Mutating a minibinder against a MaoC dehydratase-like protein

The target is a MaoC dehydratase-like protein from Nocardiaceae.

Target sequence: MTTSLAELSPDLAGRELPGDHTTVTEYESRIADHALLRPSDDRTQAHSLWFLVIALRGMGISVEELCTLAHKRPQDTLLFGTCEIEQRHPLEVGSTYRTTATITDTGRRTTRDGSVLDSVTVVVTVFDDTERDMGSVESVYLFKRGRE

Starting binder: MPDFYLKVSIVSLLSEKNYKKFAKKLVNSFFKKENSKLKIDESIMSEDERKGYLKALYKLFFGR

Predicted complex (target, then binder):
Amino acid sequence: MTTSLAELSPDLAGRELPGDHTTVTEYESRIADHALLRPSDDRTQAHSLWFLVIALRGMGISVEELCTLAHKRPQDTLLFGTCEIEQRHPLEVGSTYRTTATITDTGRRTTRDGSVLDSVTVVVTVFDDTERDMGSVESVYLFKRGRE
Amino acid sequence: MPDFYLKVSIVSLLSEKNYKKFAKKLVNSFFKKENSKLKIDESIMSEDERKGYLKALYKLFFGR
Repeated sequence: MTTSLAELSPDLAGRELPGDHTTVTEYESRIADHALLRPSDDRTQAHSLWFLVIALRGMGISVEELCTLAHKRPQDTLLFGTCEIEQRHPLEVGSTYRTTATITDTGRRTTRDGSVLDSVTVVVTVFDDTERDMGSVESVYLFKRGRE
Repeated sequence: MPDFYLKVSIVSLLSEKNYKKFAKKLVNSFFKKENSKLKIDESIMSEDERKGYLKALYKLFFGR
């Protein structure tokens, strides 16, 4: 039964998530570079993809916990929608980065097939060990609400 | 210091069983941004190799 409880909490926008630390290891960086067919011209700098890797790991909560915050039911579908990566400085292979994470927005819309689509926007900001802002990632998670 | 900006629209199931679609869309978005000179050519890799790298790439996002 689709109930009024299938709605996002109104206080979800603005909520700070725990954040985390993520290390760009040499092993994982080689995997990423190979999967991206990256030229090996500069192996000391991580591919910009690592901002998204760090952002997804660095919320400080699991995907399951995010689903709980969004009141996901078994009939609902979690989709990864969009992300916006803003790199202010290159990341270094071997370095550990600290993240902060905030749910900055939520929304609801109706899709063309009549389904309700809820969105949760998370902004993760990446800091190095001197607290320099390395960049940020805005990710939109989508919850397609199942009927009934 | 270089500024890098990328907006990616994936709209893909976020599940371990659908890792290939998610990872492939993400990789393609980065190739489009970086100029298609380094296009993914699936004929360069065997099917098994490609599956292995896409699975590994997906796992980078969610760790262990």

All structures and outcomes here come from a structure prediction model, and none has been tested in the laboratory.

What happens with Leu60→Arg, in the binder's second helix?

Prediction: The design ranks worse than the parent sequence, meaning the best binder so far, here the starting one. Leu60 rests against the target's Glu28, Ala32 and Val53, and its backbone hydrogen-bonds to target Arg57. With arginine, the model cannot place the binder with confidence. A long, charged side chain probably suits this partly nonpolar spot poorly, especially beside a target arginine.

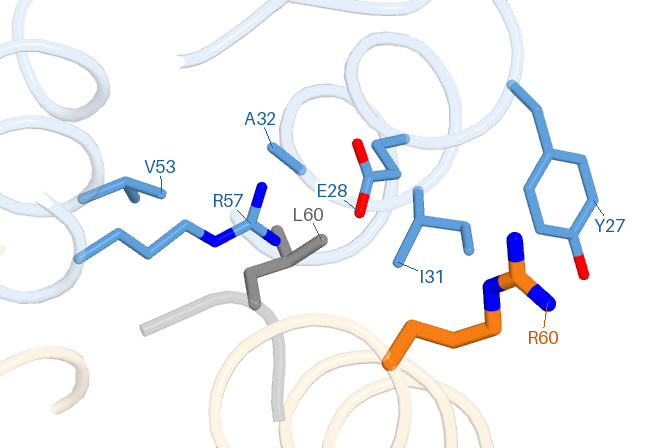
Leu60→Arg laid onto the parent's pose near target Glu28, Ala32, Val53 and Arg57, with the old side chain gray, the new one orange and target residues blue. Only one of the repeated predictions is pictured each time, with dashes for its possible hydrogen bonds; the text goes by what most predictions agree on, which may be fewer bonds.

How does Phe61→Tyr, at the next binder position, compare?

Prediction: It is inferior by the score. Phe61 sits among the target's Leu49, Leu52, Val53 and Leu56, an entirely hydrophobic patch, and the tyrosine variant has no reliable pose. Tyrosine adds only a hydroxyl, but burying that group costs its hydrogen bonds to water, and these target side chains could not replace them.

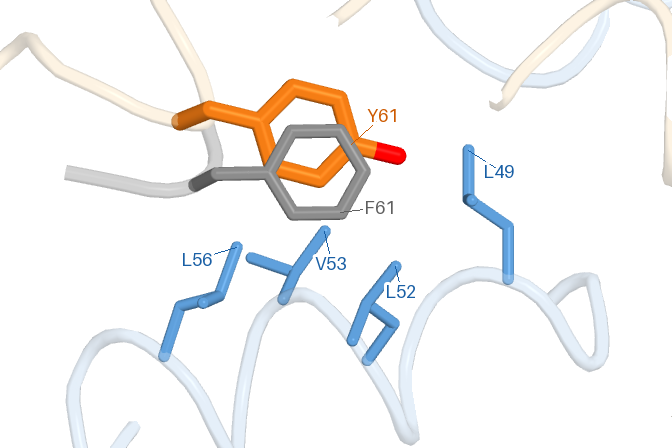
Phe61→Tyr with target Leu49, Leu52, Val53 and Leu56.

What does Val11→Asn do in the binder's second strand?

Prediction: The binder is more likely to bind, by the model. Valine and asparagine make the same backbone hydrogen bonds to target Phe80 and Gly81, and both lie against Gly81. Elsewhere, binder Leu60 loses touch with target Val53. These contacts do not explain the gain, though they show that the strand pairing tolerates a polar side chain here. Asn11 joins the parent sequence.

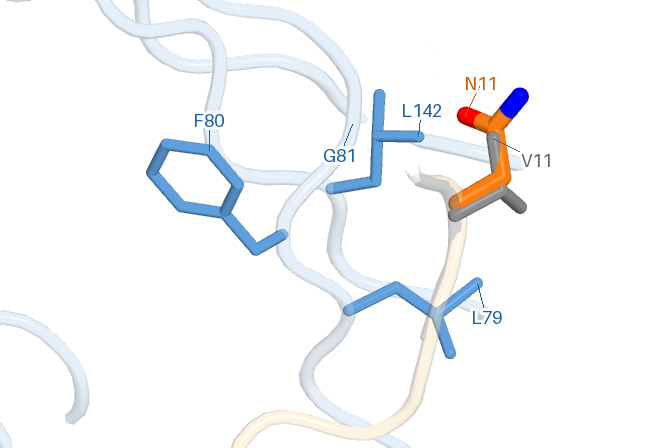
Val11→Asn with target Leu79, Phe80, Gly81 and Leu142.

What is the effect of Phe30→Met in the binder's first helix?

Prediction: This mutation is expected to hurt. Methionine touches the same target residues as phenylalanine: His47, Ser48 and Leu49. The binder even adds contacts elsewhere, with Phe4 reaching target Ile85, Ile44 reaching Leu37 and Leu60 returning to Val53. A flexible chain may fill this site less well than a broad, rigid, nonpolar ring. The parent keeps Phe30.

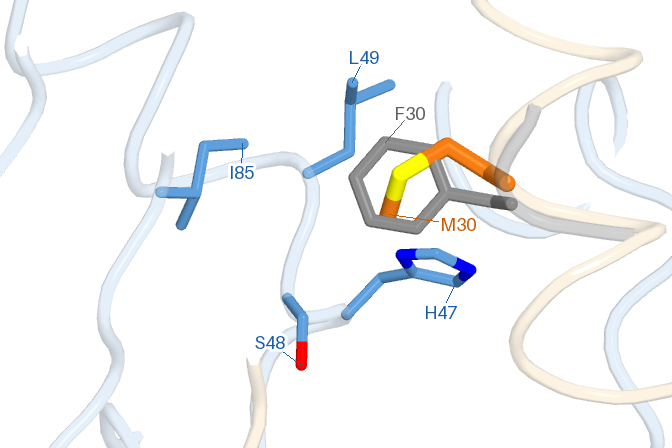
Phe30→Met with target His47, Ser48, Leu49 and Ile85.

How does the binder fare with Arg50→Met in its second helix?

Prediction: It ranks far worse. Arg50 hydrogen-bonds to the backbone of target Ala35 and leans on Leu37, whereas methionine holds no lasting contact with the target. Binder Leu57 also loses Ala35, although Tyr53 gains a hydrogen bond to target His34 and Leu60 touches Trp50 and Val53. Methionine's side chain cannot donate a hydrogen bond, so the missing link to the target backbone is a plausible cause.

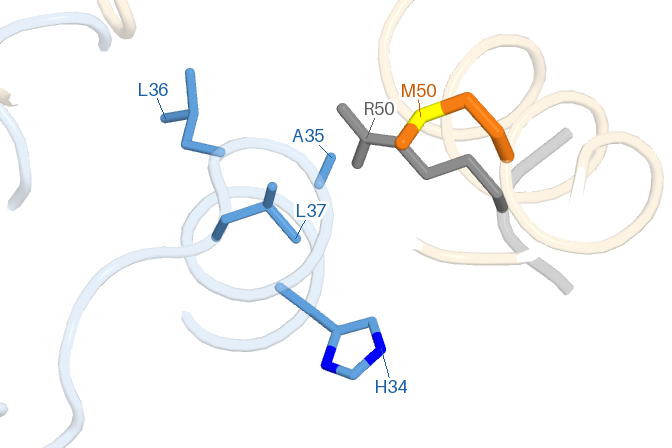
Arg50→Met with target His34, Ala35, Leu36 and Leu37.

What follows from Ser36→Arg, in the loop between the binder's helices?

Prediction: The design is superior by the score. Serine has no stable contact with the target, while arginine hydrogen-bonds to the backbone of target Leu36 and Leu37. Binder Phe62 also settles against target Leu56. Arginine's length and its guanidinium group suit it to reaching backbone carbonyls, which probably lets this loop help hold the target. Arg36 is carried forward with Asn11.

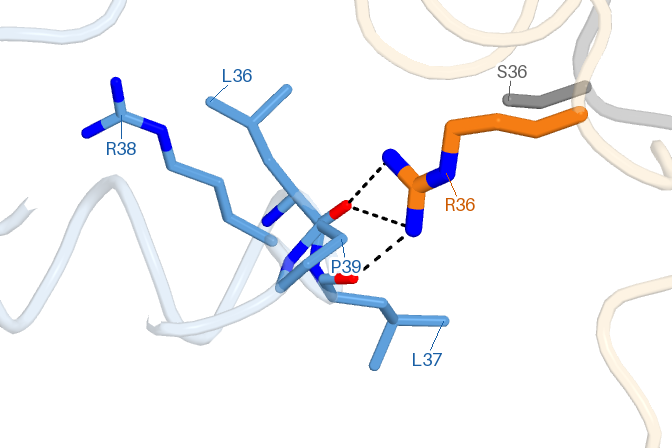
Ser36→Arg with target Leu36, Leu37, Arg38 and Pro39.

What about Phe4→Asp in the binder's first strand?

Prediction: By the model, this design is much less likely to bind. Phe4 lies against target Ser48 and Gln87 and pairs with Gln87 through the backbone. With aspartate, no dependable pose emerges. Aspartate could in principle make the same backbone bond, so the likely problem is the exchange of a large nonpolar ring for a small charged group that also favors strands less.

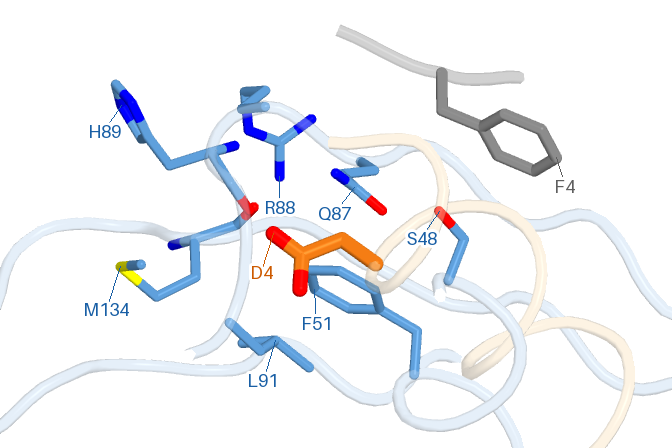
Phe4→Asp laid onto the parent's pose near target Ser48, Phe51, Gln87 and Leu91.

How does Val8→Ile, further along that strand, rank?

Prediction: It ranks about level with the parent sequence, which keeps Val8. Both residues touch target Cys83 and form a backbone hydrogen bond with it. Both are also branched, hydrophobic and comfortable in strands, and isoleucine's extra carbon finds no new partner.

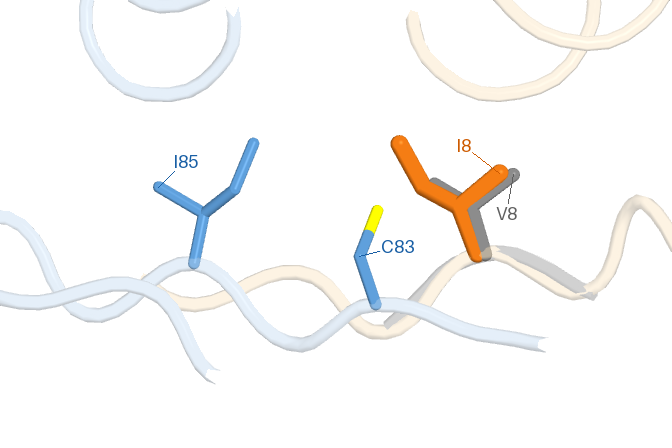
Val8→Ile with target Cys83 and Ile85.

What does Ser9→Phe do at the neighboring binder position?

Prediction: It is expected to hurt greatly. Ser9 only grazes target Gly81 and Thr82, yet with phenylalanine the model is no longer sure where the binder sits. A bulky ring may crowd the paired strands or disturb the binder's shape between its first and second strands. A residue with little direct contact is not necessarily free to change.

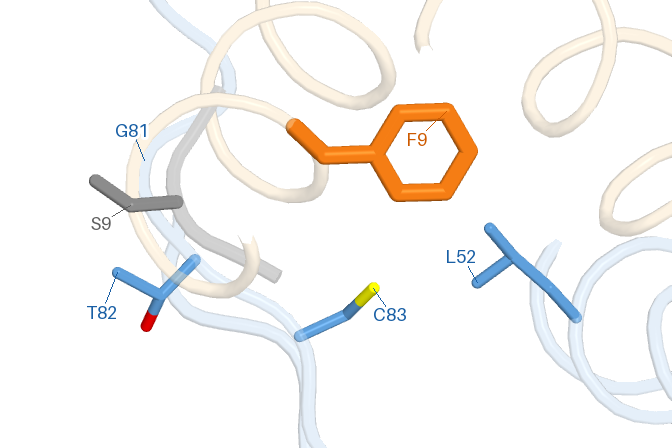
Ser9→Phe laid onto the parent's pose near target Leu52, Gly81, Thr82 and Cys83.

What happens with Leu60→Ile in the binder's second helix?

Prediction: The score is essentially unchanged, and Leu60 stays. Like leucine, isoleucine touches target Glu28 and keeps the backbone hydrogen bond to Arg57, but it trades Ala32 for Ile31, Trp50 and Val53. Binder Ile40 also meets target Leu37. Taken with the arginine design, this suggests that being nonpolar matters more here than exact shape.

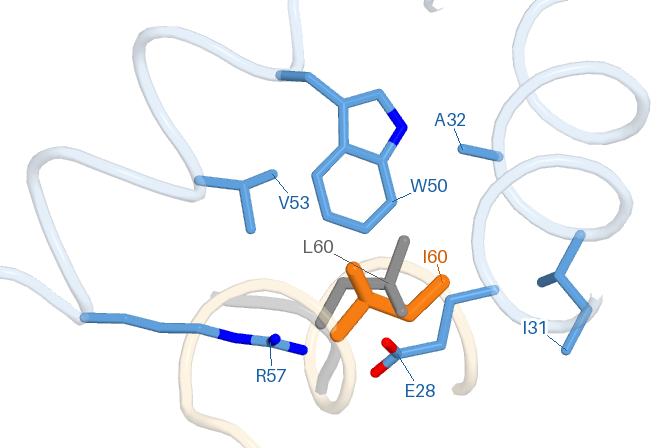
Leu60→Ile with target Glu28, Ile31, Ala32, Trp50, Val53 and Arg57.

How does Arg50→His, earlier in the same helix, compare?

Prediction: This design ranks better. In the current parent, Arg50 only hydrogen-bonds to the backbone of target Ala35. Histidine preserves that bond and also packs against Ala35 and Leu37, while binder Ile40 gains target Leu37 and Tyr53 gains Ile31. Its compact ring appears to combine the hydrogen-bond donor that methionine lacks with a closer fit than arginine. The parent sequence now carries Asn11, Arg36 and His50.

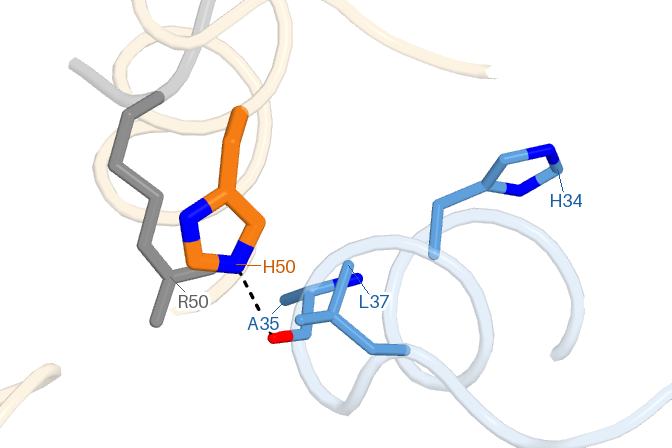
Arg50→His with target His34, Ala35 and Leu37.

What is the effect of Pro2→Asn near the binder's N-terminus?

Prediction: The binder is about as likely to bind as before, by the model. Proline brushes target Gln87 and Arg88, and asparagine rests on Pro90 instead. A contact at this probably mobile chain end seems to count for little, and the mutation is not kept.

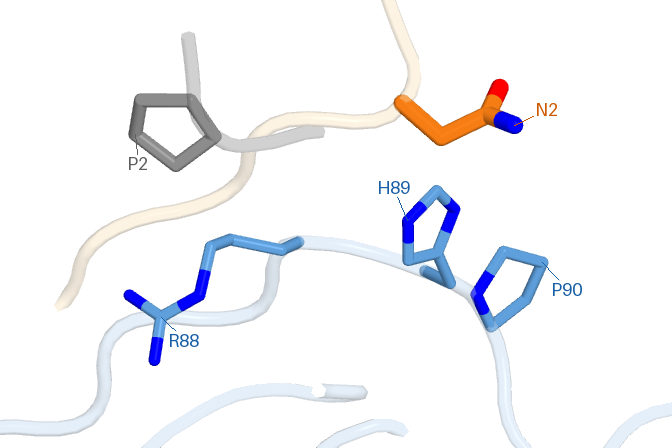
Pro2→Asn, with the old binder laid onto the new pose, near target Arg88, His89 and Pro90.

How does Val8→Ile fare now that the parent contains His50?

Prediction: Again it is neither superior nor inferior by the score. Either residue packs against target Cys83 and pairs with its backbone, so the two look interchangeable in this background as well. Val8 remains.

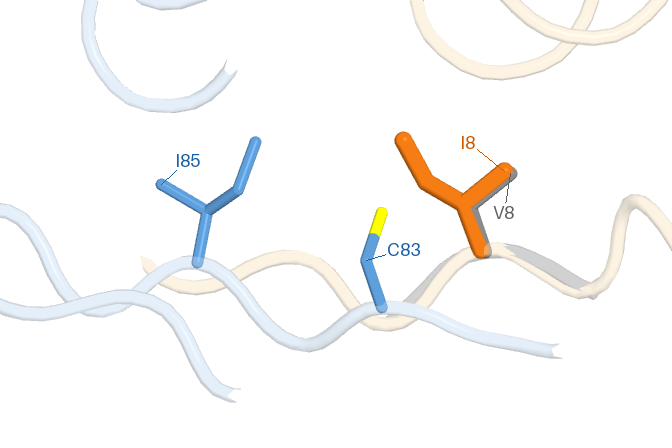
Val8→Ile in the His50 parent, with target Cys83 and Ile85.

What follows from Asp3→Tyr at the start of the binder's first strand?

Prediction: It is expected to make little difference. Asp3 touches target Gln87 and hydrogen-bonds to it through both backbone and side chain. Tyrosine gives these up, instead bonding to Glu86 and lying against Glu86 and Arg88. One set of polar surface contacts apparently substitutes for the other, and the parent retains Asp3.

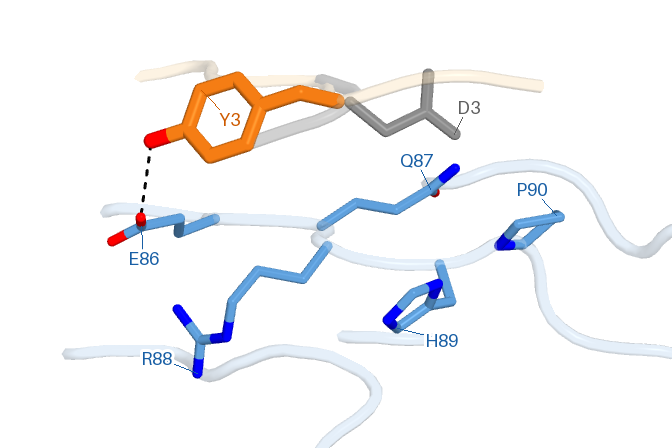
Asp3→Tyr with target Glu86, Gln87 and Arg88.

What does Phe30→His do in the binder's first helix?

Prediction: The design is far inferior by the score. In this parent, Phe30 contacts target Leu36, His47, Ser48 and Leu49. Histidine keeps His47 and Leu49 and forms a hydrogen bond to His47, but loses the others. Binder Glu34 meanwhile loses its own bond to His47, Leu26 leaves target Leu49 and Met45 leaves Leu37, though Leu57 gains Leu36. Since methionine also falls short, the site seems to need a ring that is both large and nonpolar.

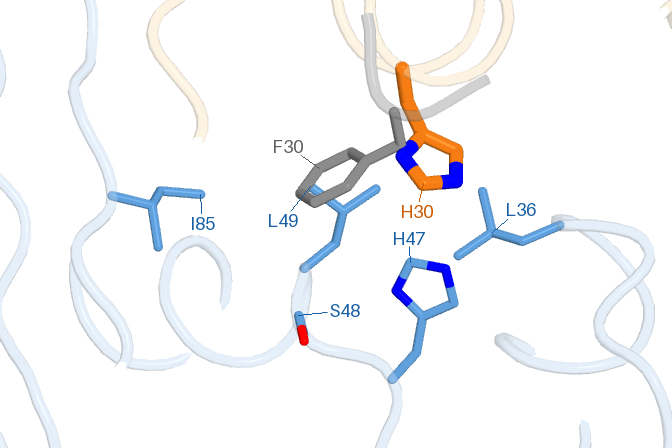
Phe30→His with target Leu36, His47, Ser48, Leu49 and Ile85.

What about Ser43→Ala in the loop between the binder's helices?

Prediction: Its rank hardly moves. Neither serine nor alanine makes a persistent contact with the target, so removing the hydroxyl has little to affect at the interface. The parent sequence is unchanged.

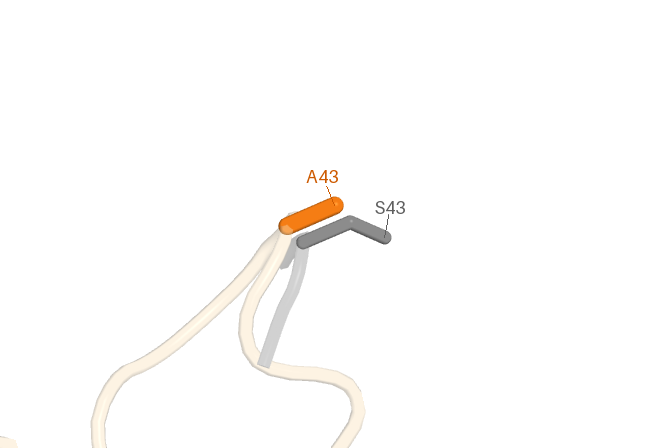
Ser43→Ala, with no target residue near enough to be drawn.

How does Tyr5→Ile in the binder's first strand compare?

Prediction: The model finds binding about equally likely. Tyr5 lies across target Glu84 and Glu86 and hydrogen-bonds to Glu84. Isoleucine touches both glutamates without that bond, which suggests that the bond adds little, perhaps because water competes for it. Tyr5 stays.

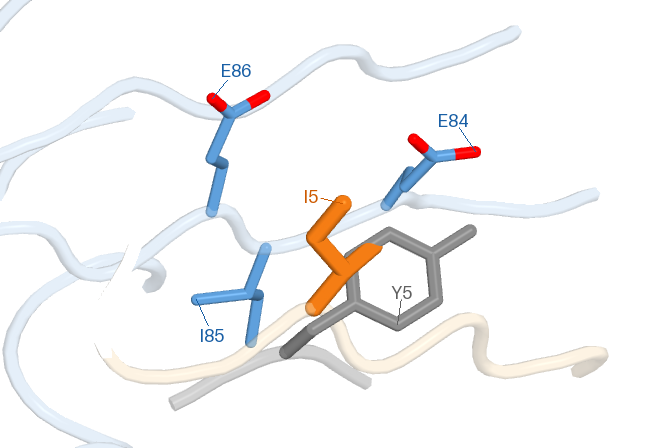
Tyr5→Ile with target Glu84, Ile85 and Glu86.

What happens with Tyr5→Asn at the same binder position?

Prediction: This is expected neither to help nor to hurt, and it is not kept. Asparagine hydrogen-bonds to both target Glu84 and Glu86 but packs only against Glu84, where tyrosine covers both. With aromatic, aliphatic and small polar residues all ranking alike, the position appears tolerant.

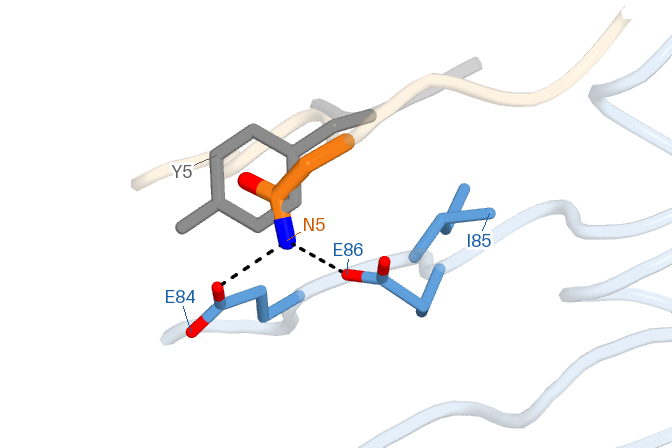
Tyr5→Asn with target Glu84, Ile85 and Glu86.

The best design overall carries Val11→Asn, Ser36→Arg and Arg50→His. It ranks far better than the starting binder, and its interface is predicted with confidence.

Final binder: MPDFYLKVSINSLLSEKNYKKFAKKLVNSFFKKENRKLKIDESIMSEDEHKGYLKALYKLFFGR

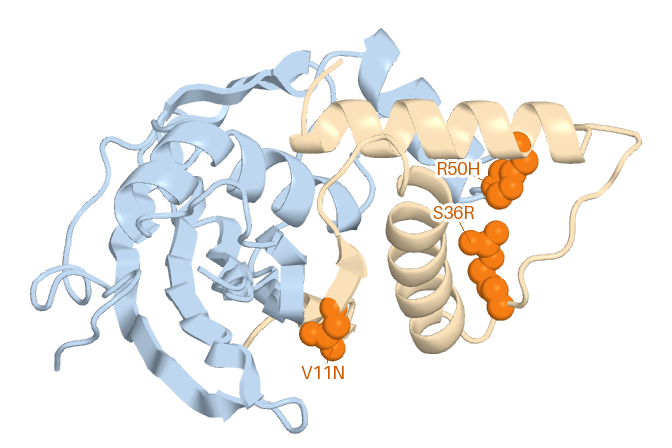
The whole final complex, with the target pale blue, the binder pale orange and the side chains changed from the start as orange spheres.

For this target, the predictions favor a binder that pairs its backbone with the strand running from target Leu78 to Gln87, as binder residues Asp3 to Leu14 do. Along this stretch they favor phenylalanine over aspartate at binder position 4, valine or isoleucine at 8, serine over a bulky ring at 9, and asparagine over valine at 11. Binder positions 2, 3 and 5, like 43 in the loop, accept the changes tried without benefit.

Against the target helix running from Ser48 to Arg57, the predictions favor nonpolar side chains: phenylalanine at binder positions 30 and 61, and leucine or isoleucine at 60. They argue against histidine or methionine at 30, a charged arginine at 60, and even an added hydroxyl at 61.

At the backbone of target Ala35, Leu36 and Leu37, they favor hydrogen-bond donors: arginine at binder position 36, and at 50 a histidine that can both bond and pack. A side chain at 50 that cannot donate that bond, such as methionine, is predicted to be a poor choice.